Interviewer: The target is the FAD assembly factor SdhE from Alphaproteobacteria, with the sequence MRSIRRGIKEMDILLKGFADENLAQMDDETLEIYEAILNENDQDLYQWVTGQAAAPEPLAGLIKTISQTYQK

The starting antibody Fv is VH: EVQLVESGGGLVQPGGSLRLSCAASGFTISDYSMHWVRQAPGKGLEWVARIDPEDGDTRYADSVKGRFTISADTSKNTAYLQMNSLRAEDTAVYYCARTRIYGGTTRRPFRYWGQGTLVTVSS VL: DIQMTQSPSSLSASVGDRVTITCRASQDLLYSRYNYLAWYQQKPGKAPKLLIYWASNLASGVPSRFSGSGSGTDFTLTISSLQPEDFATYYCQQSYSEPFTFGQGTKVEIK

Computed backbone of the complex, before any changes:
């Protein structure tokens, strides 16, 4: 079982990878959501992306996309 | 550049019908919810209807339910509002707006609006 | 339906004034850590322009003299130093549930 510290490092890599591939193509509404995601606590983000907790509704759609794009 | 252009407004008698169009450019409407919001002269804003063009899901304000039908033609990148059994209180400027879809009904405000088209219902 | 009540209905102010507009929702707009409350500016003959989303987030391109605050049922739009281009009508709007509803508007006029 991975430590929480290693899971958070993978989250930073995942978010950076998603941004590198998608940011230029995001519409203004999605960019506002992505900025809100970046302002959230890293442990909360880890829990949401890994499915350990439900994401807040305005973030949930983009978090699902991020999770599906870069996870098995 | 995102643009929404409404058309089809005009003068109509009570009980009559009109169809409004919202031509979208700069984005593909199937990726968004499309909305109509109206404003009676000198009055506030009233949300009218929503369609999610990808799956055809619709919602209506009670004031128009049964009389208005929102629809979309993704091949023309255009949303429509068919207005039947028009009443004097339907007199308003009708705006088209979009919101981003995130797996269903969006709970987001309207960033992009069209210029509006005037509907006048008068004898 | 969620009723939205703005206060005042109108106000007169001078360039440089601090302006405060309030909005009250008939039920709690806080869900999943976010308040589903927005503010718009509208000038005659124009469509509304989004100023604030989620009660306190400044929309892109909106001057920093605009700010939003509040939570739950009570919300405030503040213009810290009124400019000539800010004379307009302002609306709050809930996007918590359909039908989305707007406040009746607050007209800000030059004194």
């Amino acid at each position: 079982m991975r430590s929480i510290r290693r899971g958070i490092k993978e989250m930073d890599i995942l978010l950076k990878g998603f941004a590198d591939e998608n940011l230029a193509q995001m519409d203004d509404e999605t960019l506002e959501i992505y900025e809100a995601i970046l302002n959230e606590n890293d442990q909360d983000l880890y829990q949401w992306v890994t499915g350990q907790a439900a994401a807040p509704e305005p973030l949930a759609g983009l978090i699902k996309t991020i999770s599906q794009t870069y996870q098995k | 550049e995102v643009q929404l252009v409404e058309s089809g407004g005009g003068l109509v008698q009570p009980g009559g019908s009109l169809r409004l169009s919202c031509a979208a450019s700069g984005f593909t409407i199937s990726d968004y919810s499309m909305h109509w919001v109206r404003q009676a002269p000198g009055k506030g804003l009233e949300w009218v209807a929503r369609i999610d063009p990808e799956d055809g899901d619709t919602r209506y304000a009670d004031s128009v339910k049964g009389r208005f039908t929102i629809s979309a033609d993704t091949s023309k990148n255009t949303a429509y509002l068919q207005m039947n059994s028009l009443r004097a209180e339907d007199t308003a400027v009708y705006y088209c707006a979009r919101t981003r879809i995130y797996g269903g009904t969006t709970r987001r405000p309207f960033r992009y609006w069209g210029q509006g088209t005037l509907v006048t219902v008068s004898s | 339906d969620i009723q939205m009540t703005q206060s005042p209905s109108s106000l007169s102010a001078s360039v440089g004034d601090r302006v405060t507009i309030t909005c009250r929702a008939s039920q709690d707009l806080l869900y999943s850590r976010y308040n589903y409350l927005a503010w718009y500016q509208q000038k005659p003959g124009k469509a509304p322009k989004l100023l604030i989303y989620w009660a306190s987030n400044l929309a892109s391109g909106v001057p920093s003299r605009f700010s939003g605050s509040g939570s739950g049922t009570d919300f405030t739009l503040t213009i810290s130093s009124l400019q000539p281009e800010d004379f307009a009508t302002y609306y709050c709007q809930q996007s918590y549930s359909e039908p989305f509803t707007f406040g009746q508007g607050t007209k800000v006029e030059i004194k």

Designer: All structures and outcomes here are predictions, and none rests on a binding measurement.

Interviewer: Numbering each chain sequentially, round one is light-chain Y34A+Y36L+Y53D. What do these tyrosines touch?

Designer: Y34 hydrogen-bonds to the target's E40 and rests against P56, P58 and L59. Y36 meets P58, and Y53 meets E32. The variant is expected to be a weaker binder. It has no reliable pose, so I can only infer that losing three rings and putting a negative charge beside E32 is unfavorable.

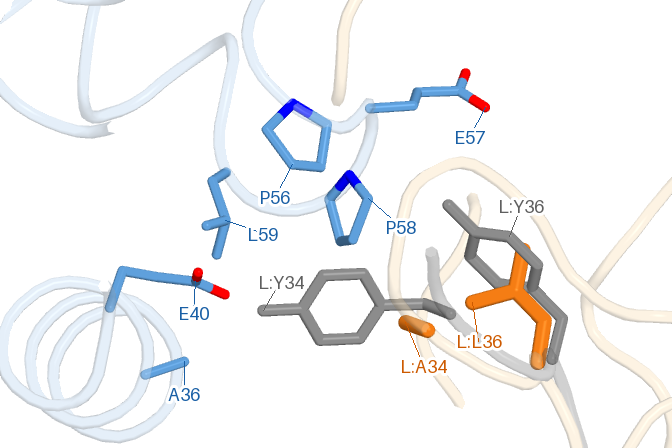
Light-chain Y34A+Y36L, overlaid on the earlier pose near target E40 and P56 to L59, with old side chains gray, new ones orange and the target blue. Only one of the repeated predictions is pictured each time, with dashes for its possible hydrogen bonds; some don't hold up in repeat predictions, and the text doesn't count them.

Interviewer: What about heavy-chain R108Y with light-chain A59V+S97D?

Designer: R108 lies against the target's I33, A59 grazes E32, and S97 has no stable contact. We expect a stronger binder, and it becomes the reference. Y108 covers target E29 and E32 and hydrogen-bonds to E32, while heavy-chain T106 picks up I33. The light-chain contacts at 59 and 97 are unchanged, making the tyrosine a plausible but unisolated cause.

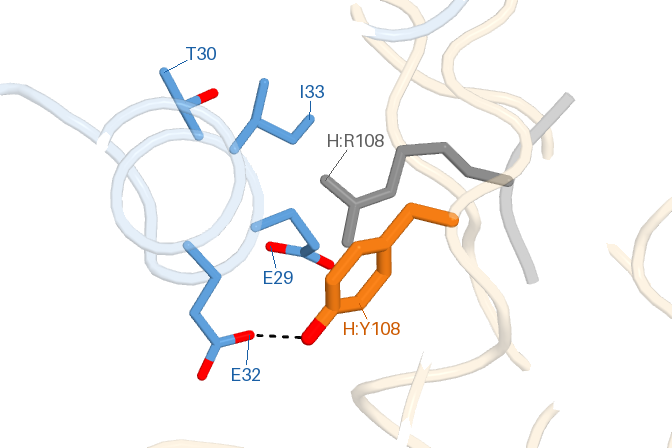
Heavy-chain R108Y beside target E29, T30, E32 and I33.

Interviewer: Round three is heavy-chain S33A.

Designer: This CDR-H1 serine has no lasting hold on the target. With alanine, a weaker binder is expected. It makes no contact either, but others shift, and heavy-chain T106 leaves target I33. The serine may support the neighboring loop.

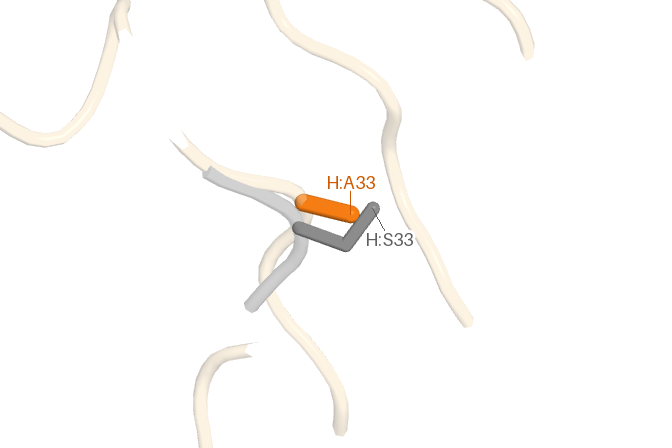
Heavy-chain S33A, with no target residue close enough to draw.

Interviewer: And heavy-chain T105V?

Designer: T105, in CDR-H3, sits against the target's E57. The mutant is expected to be a weaker binder. Valine keeps that contact, so the contacts leave the result unexplained.

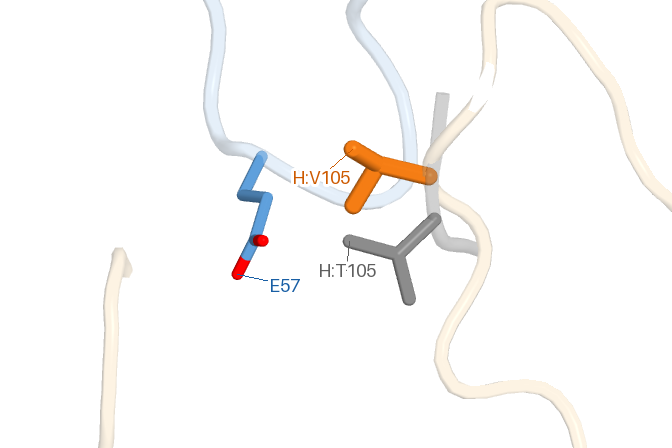
Heavy-chain T105V beside target E57.

Interviewer: Round five combines heavy-chain Y32S+R107D+R111K.

Designer: Y32 hydrogen-bonds to the target's D27, while R107 and R111 form salt bridges with E57 and E32. This is expected to be a much weaker binder, and no convincing pose emerges. Aspartate could repel E57, though the three effects cannot be separated.

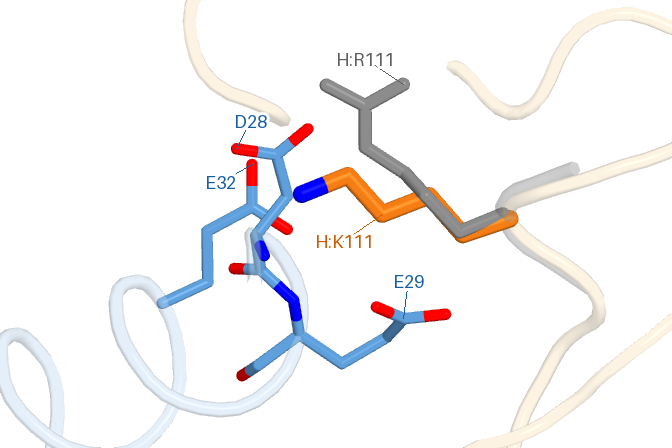
Heavy-chain R111K, overlaid on the earlier pose near target D28, E29 and E32.

Interviewer: What does heavy-chain Y112R do?

Designer: Y112, at the end of CDR-H3, hydrogen-bonds to the target's D28 and leans on D28 and E29. The prediction is a stronger binder, our new reference. Arginine forms a salt bridge with D28, and heavy-chain Y108 and R111 gain packing. Positive charge probably suits this acidic start of the target's helix.

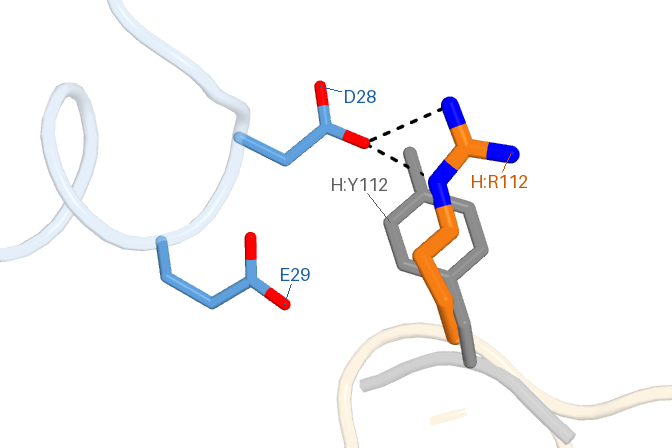
Heavy-chain Y112R beside target D28 and E29.

Interviewer: Next comes heavy-chain R107G+R111K with light-chain S60H.

Designer: R107 pairs with the target's E57. R111 pairs with E32 and lies across D28 and E29, and S60's backbone hydrogen-bonds to E32. A much weaker binder is expected. Histidine keeps the backbone bond, but glycine loses E57, and lysine retains its salt bridge with less packing. Both losses may contribute.

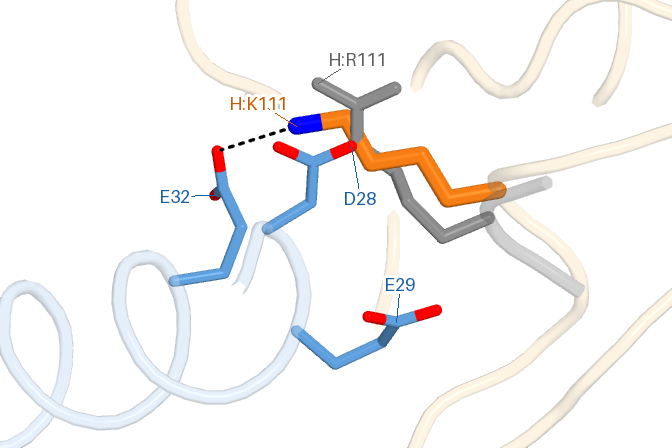
Heavy-chain R111K beside target D28, E29 and E32.

Interviewer: How about heavy-chain Y102F+Y108N with light-chain Y31F?

Designer: Y102 touches the target's T30, G61 and L62 and hydrogen-bonds to T65. Y108 spans E29, E32 and I33, and Y31 meets E57. Together, the mutations are expected to give a far weaker binder. The pose is too uncertain to read, but I suspect asparagine cannot replace the broad ring at 108.

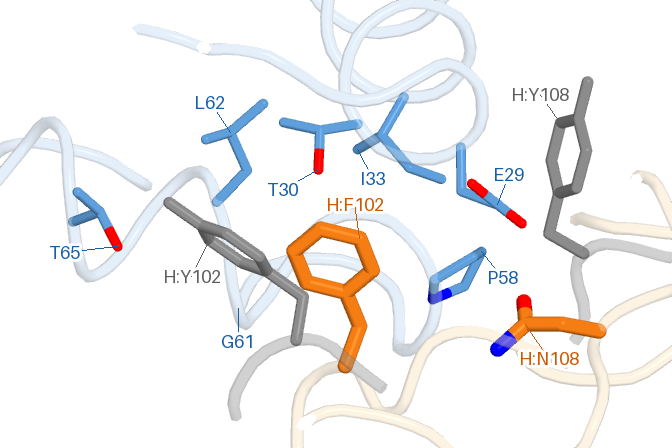
Heavy-chain Y102F+Y108N near target E29, T30, I33, G61, L62 and T65.

Interviewer: Round nine tries heavy-chain T105V on the reference that now carries R112.

Designer: T105 still rests on the target's E57. This time the variant is expected to bind about equally well, and the reference stays. Valine again keeps the contact. The earlier penalty may depend on context, but neither round favors valine.

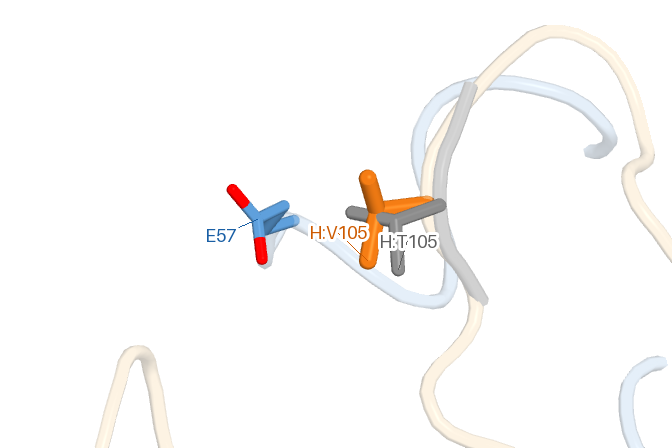
Heavy-chain T105V next to target E57.

Interviewer: What happens with light-chain Y96G?

Designer: Y96, in CDR-L3, makes no persistent target contact. Its replacement is expected to make a weaker binder. Glycine touches nothing on the target either, and heavy-chain T105 loses E57, suggesting that the ring helps position CDR-H3.

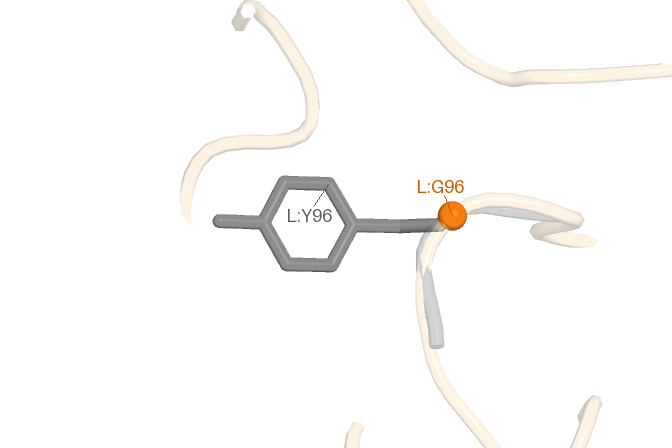
Light-chain Y96G, with no target residue within drawing range.

Interviewer: Round eleven is heavy-chain R100H+R111K+R112Y.

Designer: These arginines form salt bridges with the target's D27, E32 and D28, respectively. We expect a much weaker binder. Lysine bridges D28 and E32 but loses its packing, while histidine and tyrosine offer hydrogen bonds in place of salt bridges. Less positive charge against this acidic patch is a likely reason.

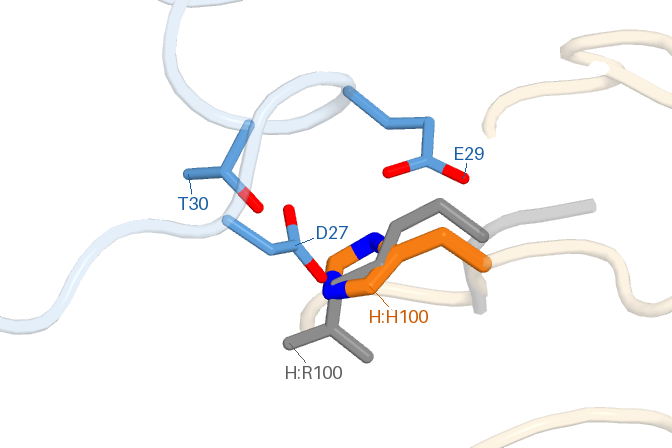
Heavy-chain R100H beside target D27, E29 and T30.

Interviewer: And heavy-chain R100K+Y102I with light-chain Y53F?

Designer: Besides pairing with the target's D27, R100 touches E29 and hydrogen-bonds to T30. Y102 reaches T30, G61, L62 and T65, and framework Y53 lies on E32, bonding to its backbone. This one is expected to be a stronger binder and becomes the reference. Lysine keeps the salt bridge and adds packing on D27, isoleucine keeps T30, G61 and L62, and phenylalanine stays on E32. The lost hydrogen bonds seem dispensable, but no single mutation can take the credit.

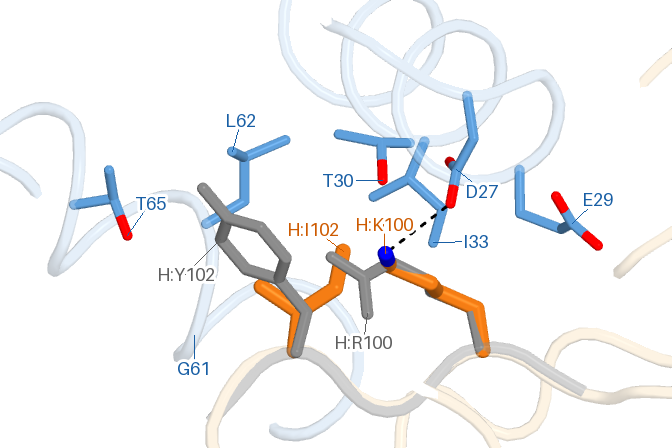
Heavy-chain Y102I+R100K near target D27, E29, T30, G61 and L62.

Interviewer: What about heavy-chain R98F?

Designer: R98, at the base of CDR-H3, forms a salt bridge with the target's E29. This mutation alone is expected to yield a far weaker binder. Phenylalanine makes no stable contact, heavy-chain R112 switches from D28 to E29, and I102 loses L62. Apparently each acid needs its own partner.

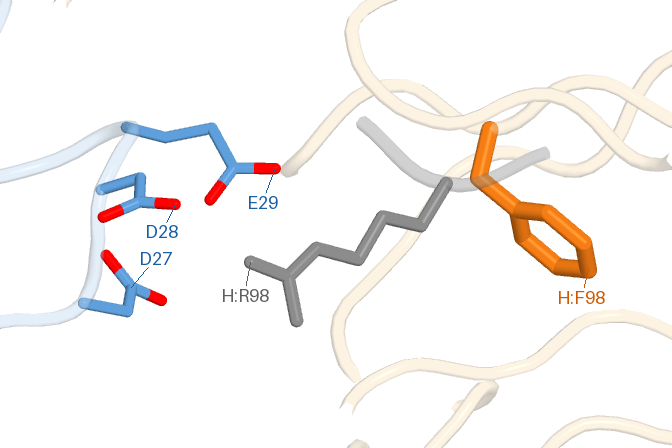
Heavy-chain R98F near target D27, D28 and E29.

Interviewer: Round fourteen pairs heavy-chain Y108S+R112Y with light-chain F53Y.

Designer: Y108 covers the target's E29, E32 and I33, R112 pairs with D28, and F53 touches E32. The expectation is a much weaker binder. Y53 still meets E32, but serine loses hold of the target and Y112 trades the salt bridge for a hydrogen bond and packing. Heavy-chain I102 and T106 also lose contacts, so the loop may sit less snugly.

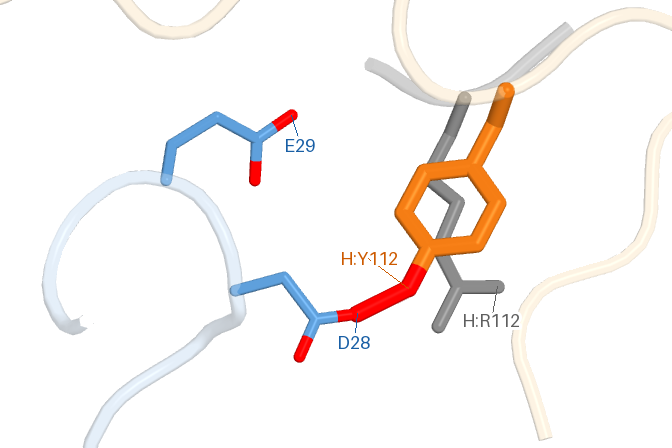
Heavy-chain R112Y beside target D28 and E29.

Interviewer: And heavy-chain K100N+R112L with light-chain Y31F?

Designer: K100 and R112 pair with the target's D27 and D28, and Y31 rests on E57. The result is expected to be a weaker binder. F31 keeps its contact and asparagine hydrogen-bonds to D27 and T30, but leucine finds no partner. Losing both salt bridges is the probable cost.

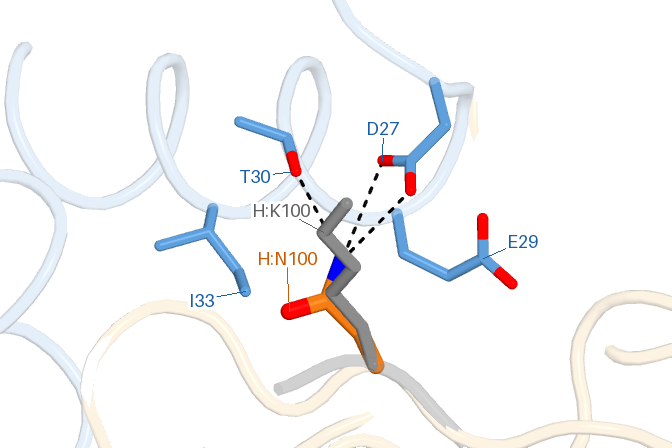
Heavy-chain K100N near target D27, E29, T30 and I33.

Interviewer: Which design is best overall?

Designer: Round twelve's, carrying heavy-chain R100K+Y102I+R108Y+Y112R and light-chain Y53F+A59V+S97D. It has a confident predicted interface and is expected to be a much stronger binder than the start. Its sequence is VH: EVQLVESGGGLVQPGGSLRLSCAASGFTISDYSMHWVRQAPGKGLEWVARIDPEDGDTRYADSVKGRFTISADTSKNTAYLQMNSLRAEDTAVYYCARTKIIGGTTRYPFRRWGQGTLVTVSS VL: DIQMTQSPSSLSASVGDRVTITCRASQDLLYSRYNYLAWYQQKPGKAPKLLIFWASNLVSGVPSRFSGSGSGTDFTLTISSLQPEDFATYYCQQSYDEPFTFGQGTKVEIK

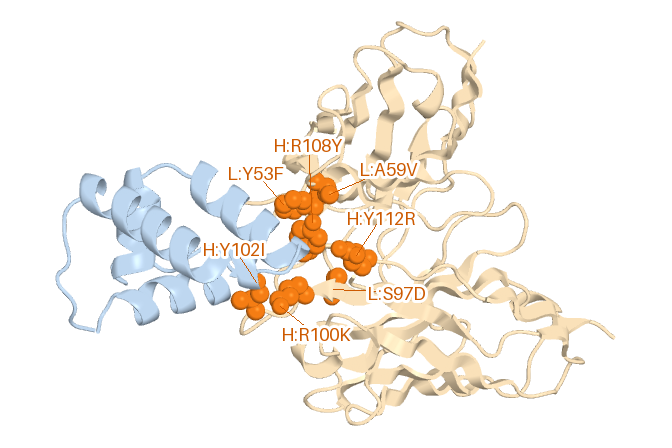
The final complex, with the target pale blue, the binder pale orange and the mutated side chains as orange spheres.

Interviewer: So what does this target want from a binder?

Designer: The predictions favor positive side chains facing its acids: heavy-chain K100 for target D27, R112 for D28, R98 for E29, R111 for E32 and R107 for E57. Single mutations support this at 98 and 112. Light-chain R33 likewise pairs with target E40 and D44.

They also favor broad or hydrophobic side chains alongside those pairs: a tyrosine at heavy-chain 108 across target E29, E32 and I33, isoleucine at 102 against G61 and L62, and light-chain Y34, Y36 and W54 around target P58.

Avoid neutralizing the salt bridges, placing acids opposite acids or shrinking the contact rings, though much of that evidence comes from combined mutations. Keep heavy-chain S33 and light-chain Y96 too, since changing either weakens predicted binding despite their lack of stable target contacts.